Binding a lysine-rich helix beside an open strand: a minibinder against a ribosome-associated protein

The target is Ribosome-associated protein from Pseudopedobacter, and its binding site sets three chemical demands side by side. A strand offers backbone groups that need hydrogen-bonding partners. Next to it lies a helix crowded with lysines, whose positive charge favors acidic or neutral neighbors. Between and beyond them are small greasy patches broken up by charged side chains, so a binder must bury nonpolar surface without stranding a charge. The binder is a minibinder of 92 residues. Both the complex structures and the effects on binding reported here are computed, not measured.

Target sequence: MKIQVNTDKNINGKESLANYVKTTIEENLNRFDELITRVDVHLSDDNANKEGAADKRCLIEVKAENIPSVAVSTVEETLHKAINVAIEKMKKTLSSKLEKLHDNKR

Starting binder sequence: DDYDYENYTFIFDDDDEEENKLANKIYSKGEKSRATLIRFYLFFTKYSKENGISNKEFSKKFAKILRYIAENKITEATDEEIEEIIKEVASQ

Co-folded model of the target and the binder:
Amino acid sequence: MKIQVNTDKNINGKESLANYVKTTIEENLNRFDELITRVDVHLSDDNANKEGAADKRCLIEVKAENIPSVAVSTVEETLHKAINVAIEKMKKTLSSKLEKLHDNKR
Amino acid sequence: DDYDYENYTFIFDDDDEEENKLANKIYSKGEKSRATLIRFYLFFTKYSKENGISNKEFSKKFAKILRYIAENKITEATDEEIEEIIKEVASQ
Repeated sequence: MKIQVNTDKNINGKESLANYVKTTIEENLNRFDELITRVDVHLSDDNANKEGAADKRCLIEVKAENIPSVAVSTVEETLHKAINVAIEKMKKTLSSKLEKLHDNKR
Repeated sequence: DDYDYENYTFIFDDDDEEENKLANKIYSKGEKSRATLIRFYLFFTKYSKENGISNKEFSKKFAKILRYIAENKITEATDEEIEEIIKEVASQ
């Protein structure tokens, strides 16, 4: 699968954050690798916000073969948490779509 | 085959489940509509930061933007057009 990470200009540590996202997606979405053609991740961070405010956003879009594209988003207190929660939402959504495919028995 | 491929999932924040389902159903018609939706979402996140829109208000206002997009059958828009629409709809 091809993974692209897009970050807000104000996000520090872009390279290590992008590597974290790619690794976490590969670990969590690996069983869908045959279906997934492309994953796009968009990270957003608010400047100089107080810690504890949920203002870090992660949107993940997955393009896959033979199923409709899926997008999830979340807002959390940190970028790492936003990333982890968004990946979990995506995993649950893709698992659900796979169950629907198996229910058709064709 | 009777598998329902029209059941796209476009999951935003948890606070807006019903409007999320409606917008997803309206917008699951094709790739242009999905790309436009993603651009509106990204532009609206910028707008929200600049205007101090809370996370609860974010979901409500974005649902209005999605409805505007669907009702006006918007499939492509310039950056300026997206910003103008967000400004008009989010101020309501």

In the starting design, the binder's N-terminal loop runs along the target strand, where the backbones of T9 and I11 hydrogen-bond with those of A71 and S73. F10 rests against A71, while D13 and D14 form salt bridges with R57 and K89. From binder helix 2, I38 and Y41 cover L59, L42 meets H42, and K49 pairs with D8. From helix 3, N55 hydrogen-bonds to R57 and to the backbone of A54, and F58 lies against R57. This design is the first baseline.

1. Variant 1 combines the mutations T9→K, in the strand-pairing loop, and F58→L, in helix 3. It ranks far worse, and the baseline stays. Before the change, the backbone of T9 bonds with that of A71, and the F58 ring covers R57. Afterwards the prediction settles on no reliable placement, so there are no new contacts to compare. A lysine adds positive charge near a lysine-rich surface, which may contribute, but the two mutations are not separated.

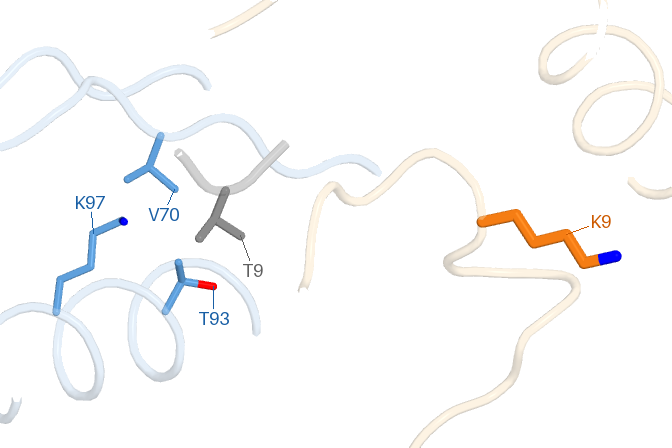
T9→K near target residues V70, T93 and K97, with the variant laid onto the earlier design's pose; the old side chain is gray, the new one orange and the target blue. Each close-up shows one of several predicted models, with close polar atoms joined by dashes; the discussion ignores those that don't recur across predictions.

2. Variant 2 carries the mutation F12→M, in the same loop. It comes out ahead in the prediction and becomes the new baseline. F12 only grazes S73, whereas M12 gains a hydrogen bond from its own backbone to K89. Elsewhere, K49 gives up its hydrogen bond to S44. Methionine is slimmer and more flexible than phenylalanine, so it probably lets the loop settle more easily here.

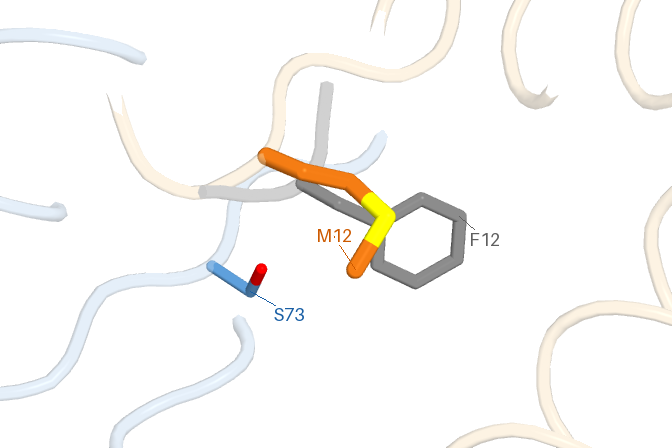
F12→M beside target residue S73.

3. Variant 3 carries the mutation D4→Y, near the start of the loop. Predicted binding is about the same, and the baseline stays. Neither D4 nor Y4 holds a steady contact with the target. Exchanging an acid for a large aromatic ring therefore appears to matter little at a position that the interface hardly uses.

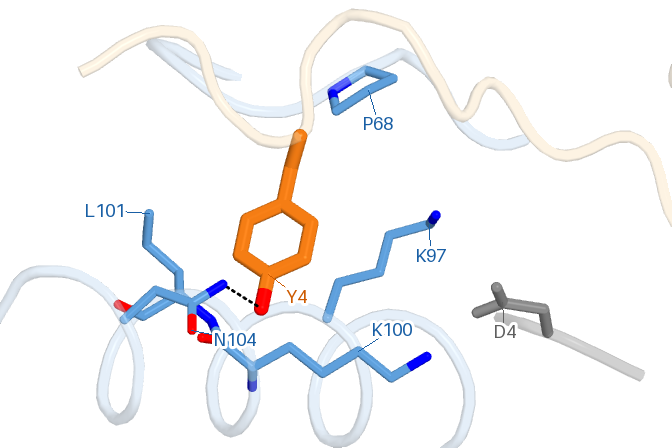
D4→Y with target residues P68, K97, K100, L101 and N104, the old binder laid onto the new pose.

4. Variant 4 carries the mutation N7→P, also in the loop. It ranks level with the baseline, which is kept. N7 lightly touches K97 and K100; P7 lightly touches P68 instead. One marginal contact replaces another, which fits the flat result.

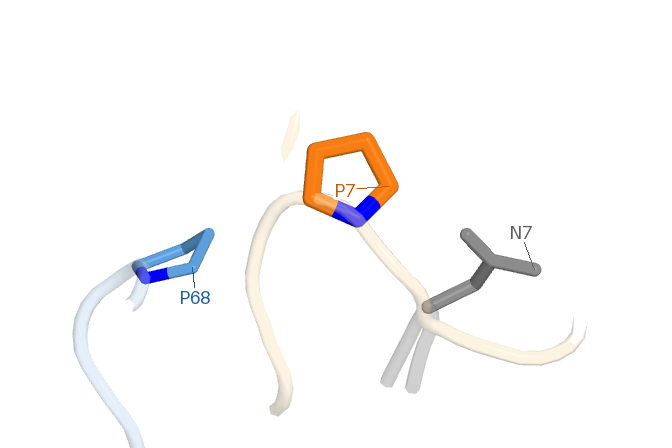
N7→P near target residue P68, the old binder laid onto the new pose.

5. Variant 5 carries the mutation I38→Y, in helix 2. It is predicted to diminish binding by a large margin, so the baseline is unchanged. I38 sits against L59, a nonpolar match. With Y38 the binder has no dependable predicted placement, and no replacement contact can be read. Tyrosine is bulkier and carries a polar hydroxyl, and the likely inference is that this spot has little room for either.

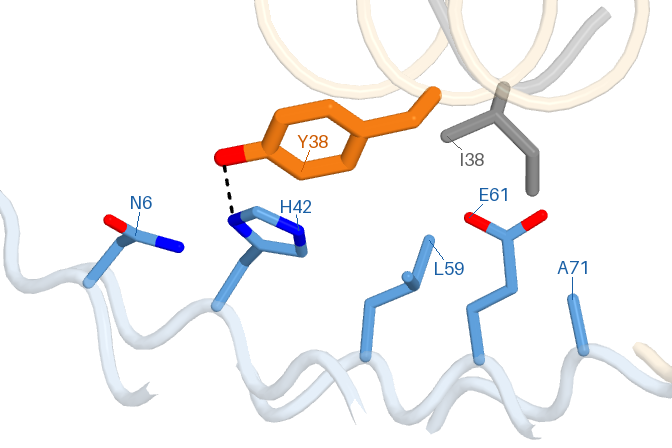
I38→Y with target residues N6, H42, L59, E61 and A71.

6. Variant 6 combines the mutations F10→H and D14→L, both in the loop. It comes out behind in the prediction, and the baseline stays. F10 covers L59 and A71, but H10 holds no steady contact; position 14 has none before or after. The whole pose shifts. The backbone bonds of T9 and I11 with A71 are lost, as is I11's contact with V72. In partial exchange, I11 touches A71, I38 reaches E61, and Y27 hydrogen-bonds to the backbone of S69. Histidine is more polar than phenylalanine and probably suits the greasy patch less well, though the pair cannot be split.

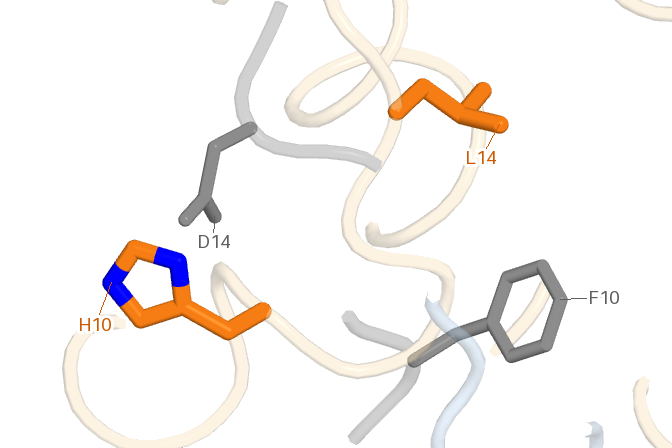
F10→H and D14→L, the old binder laid onto the new pose; no target residue is close enough to be drawn.

7. Variant 7 carries the mutation N55→T, in helix 3. Its predicted binding is essentially unchanged, and the baseline stays. N55 hydrogen-bonds to R57 and to the backbone of A54 while touching V75. T55 keeps V75 but bonds to D55 of the target instead, and Y5 gains a contact with T93. Both side chains are small and polar, so one plausibly stands in for the other.

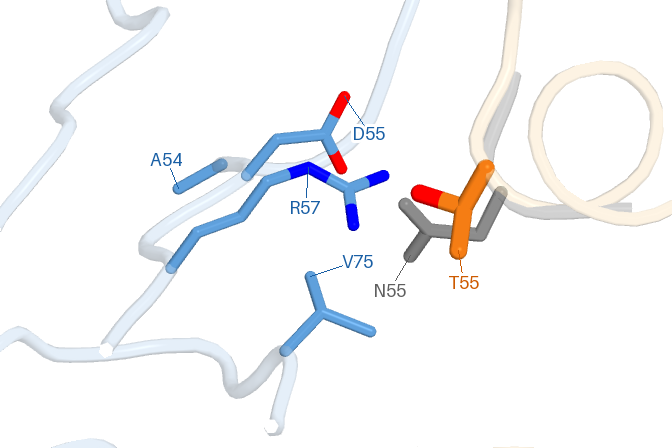
N55→T with target residues A54, D55, R57 and V75.

8. Variant 8 carries the mutation F58→Y, in helix 3. It ranks about the same, leaving the baseline in place. F58 and Y58 both lie against R57, so the aromatic contact survives the added hydroxyl. Two neighboring contacts disappear, Y41's hydrogen bond to R57 and N55's touch on V75, without a clear predicted cost.

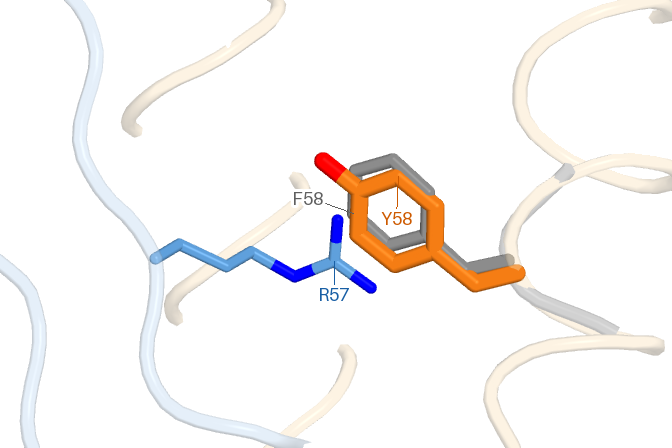
F58→Y against target residue R57.

9. Variant 9 carries the mutation L42→K, in helix 2. It ranks worse, and the baseline stays. L42 rests on H42 of the target; K42 turns to L59 instead, and F10 loses its own contact with L59. A charged lysine is a poor partner for a nonpolar leucine, which probably accounts for at least part of the drop.

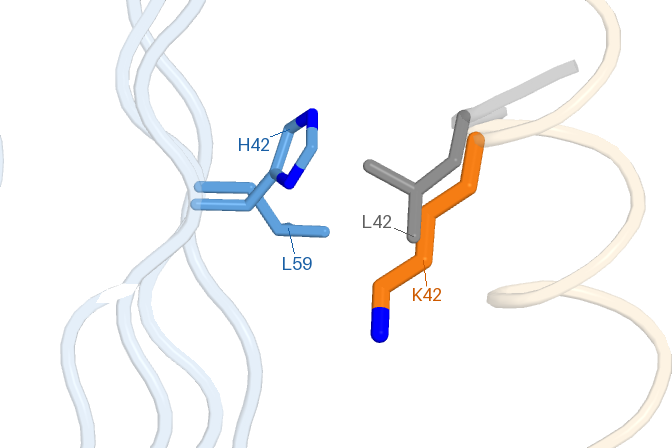
L42→K with target residues H42 and L59.

10. Variant 10 combines the mutations N7→P and D13→P, both in the loop. Predicted binding holds level, and the baseline is kept. In the current baseline D13 touches V75 rather than pairing with R57; P13 moves to S73. The backbones of P7 and I11 gain hydrogen bonds to K97 and S73, while Y41 loses its bond to R57. These gains and losses may roughly cancel.

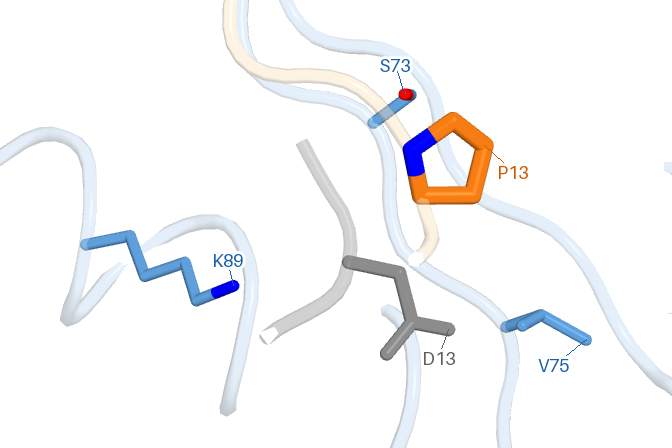
D13→P with target residues S73, V75 and K89.

11. Variant 11 combines the mutations D13→P, in the loop, and A23→V, in helix 1. It is predicted to boost binding and becomes the new baseline. D13 touches only V75, while P13 spreads over S73, T74 and V75. Position 23 meets no target residue either way. D1 now forms a salt bridge with K92, and Y5 reaches K89 and T93; F10 loses L59, and Y27 loses E61 and V70. Uncharged proline plausibly suits V75 better than aspartate does, but the gain belongs to the pair, since D13→P brought no clear change alongside N7→P.

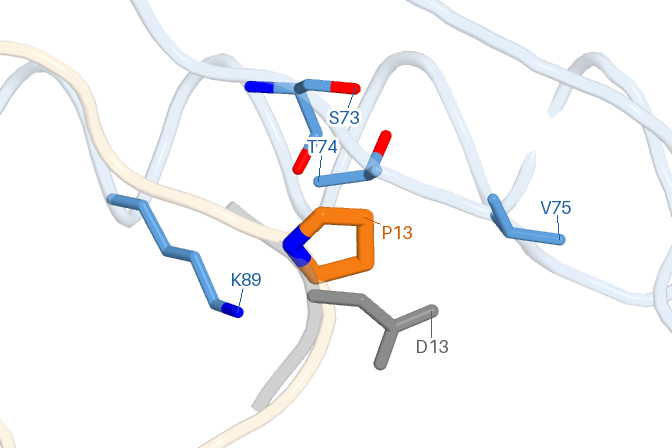
D13→P with target residues S73, T74, V75 and K89.

12. Variant 12 carries the mutation N20→I, in helix 1. It falls far behind in the prediction, and the baseline stays. N20 has no steady contact with the target, and with I20 the complex has no trustworthy predicted arrangement. The contacts do not explain the loss.

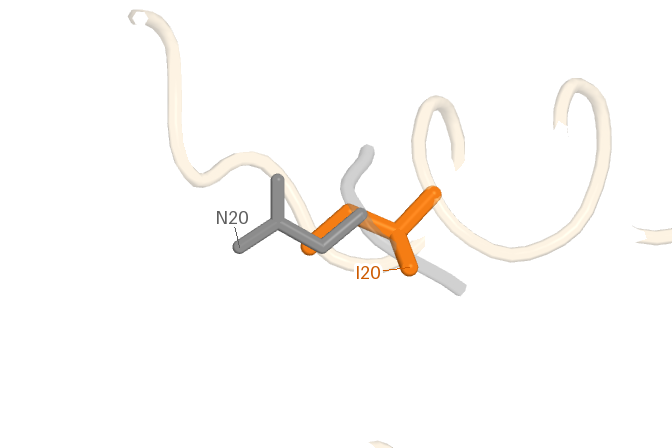
N20→I in helix 1; no target residue is close enough to be drawn.

13. Variant 13 combines the mutations D4→Y and M12→F, both in the loop. It ranks far worse, and the baseline is unchanged. Position 4 again finds no steady partner. M12 brushes S73 and K89, whereas F12 presses on S73 alone. Y8 gains P68 and S69, and the backbone of N7 bonds to K97, but D1 loses its salt bridge with K92 and Y5 leaves K89 and K92. The larger, stiffer ring may disturb the loop, though this pair alone cannot prove it.

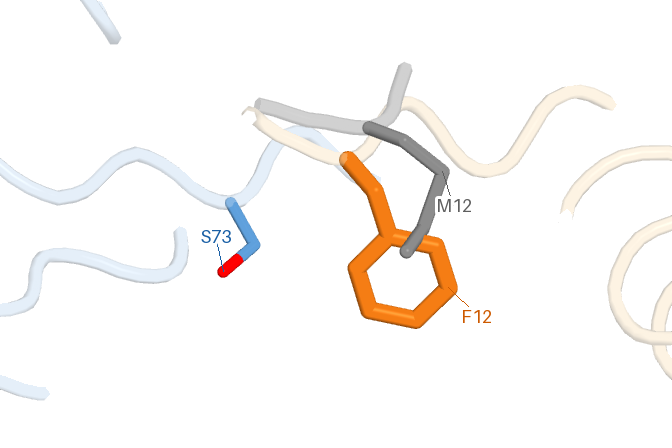
M12→F beside target residue S73.

14. Variant 14 carries the mutation N55→T, now tested on the later baseline. Once more it ranks about the same, and the baseline stays. N55 hydrogen-bonds to R57 and to the backbone of A54; T55 keeps the A54 bond and trades R57 for contact with V75. Losing a polar contact while gaining a nonpolar one is consistent with no net change.

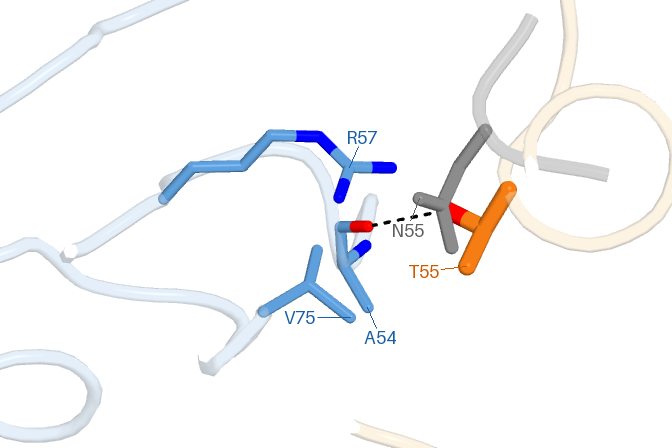
N55→T with target residues A54, R57 and V75.

15. Variant 15 carries the mutation E88→L, in helix 4. It comes out ahead in the prediction and becomes the new baseline. Neither E88 nor L88 touches the target steadily. At a distance, Y27 regains its hydrogen bond to E61 and its contact with V70 but drops its bond to the backbone of S69, and R34 leaves P68. This mixed exchange does not clearly explain the improvement.

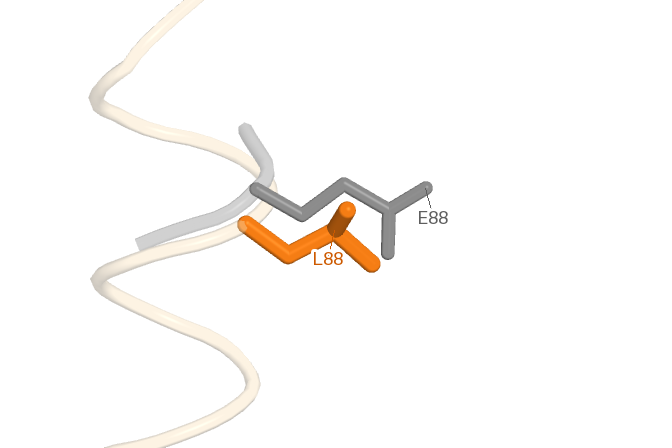
E88→L in helix 4; no target residue is close enough to be drawn.

16. Variant 16 combines the mutations Y27→W, in helix 1, and L66→A, in helix 3. It ranks better and becomes the new baseline. Y27 covers S69, V70 and A71 and hydrogen-bonds to E61. W27 keeps those three, lies against E61 as well, and bonds to the backbone of S69. Position 66 has no steady contact in either form. T9 gains V70, while I38 loses E61 and K49 loses its bond to the backbone of D45. Tryptophan's larger aromatic surface probably helps, but L66→A is not tested separately.

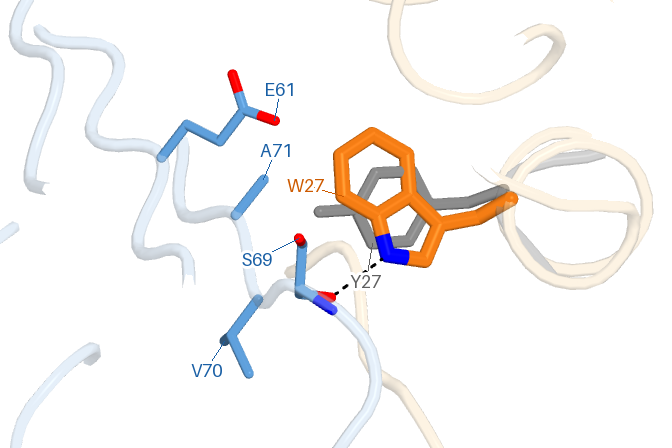
Y27→W with target residues E61, S69, V70 and A71.

17. Variant 17 carries the mutation M12→F on its own. It is predicted to diminish binding strongly, and the baseline stays. M12 brushes S73 and K89; F12 brushes only S73. The backbones of Y5 and Y8 lose their hydrogen bonds to K97, and T9 loses V70, against one gain, N55 touching V75. The bulkier ring is probably harder for the loop to accommodate beside S73.

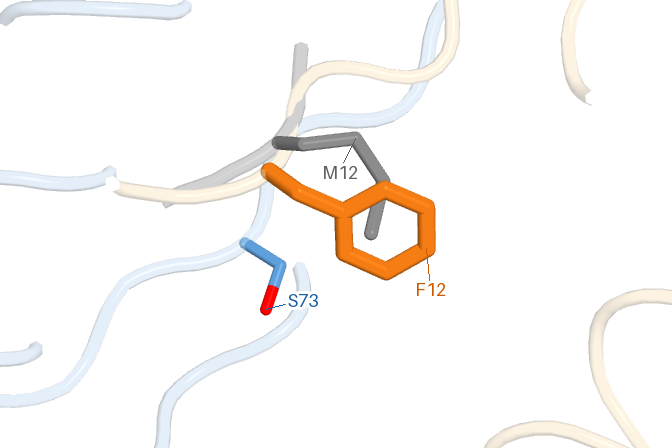
M12→F beside target residue S73.

The best design overall is variant 16, which ranks far better than the starting design in the prediction. It carries F12→M, D13→P, A23→V, E88→L, Y27→W and L66→A.

Final binder sequence: DDYDYENYTFIMPDDDEEENKLVNKIWSKGEKSRATLIRFYLFFTKYSKENGISNKEFSKKFAKIARYIAENKITEATDEEIEEIIKLVASQ

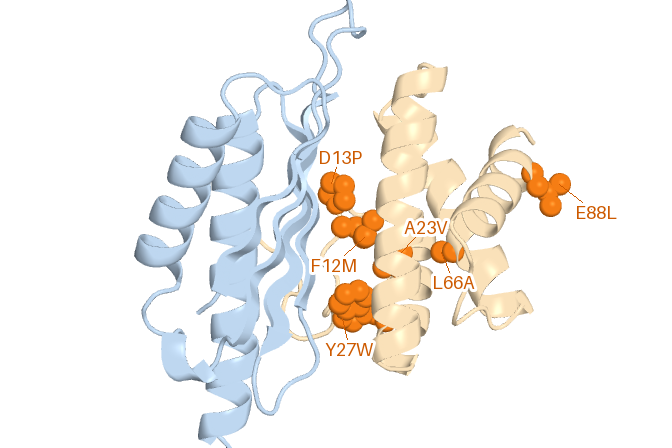
The whole final complex, with the target pale blue, the binder pale orange and the side chains that differ from the start shown as orange spheres.

What this target wants from a binder

The predictions favor a loop that pairs with the target strand through the backbones of T9 and I11, meeting A71 and S73. Position 12 of that loop favors methionine: phenylalanine ranks lower in every comparison, including two where it is the only change. Proline at 13 is tolerated and may help beside S73, T74 and V75, but its one gain came together with A23→V. Lysine at 9 is best avoided, with the caution that it was tried only alongside F58→L.

The nonpolar patch around L59 favors isoleucine at 38 and leucine at 42; tyrosine at 38 and lysine at 42 both rank worse. Phenylalanine at 10 looks preferable to histidine, although that test also changed D14. A broad aromatic at 27 suits the surface formed by E61, S69, V70 and A71, with tryptophan favored provisionally because L66 changed too. Against R57, position 58 accepts phenylalanine or tyrosine equally, and position 55 accepts asparagine or threonine.

Near the lysine-rich helix, the final model places D1 with K92 and E6 with K100, a sensible match of opposite charges that no mutation tests directly. Positions 4 and 7 look permissive. Residues away from the interface still deserve care: N20→I ranks far worse and E88→L ranks better, and the contacts clearly explain neither.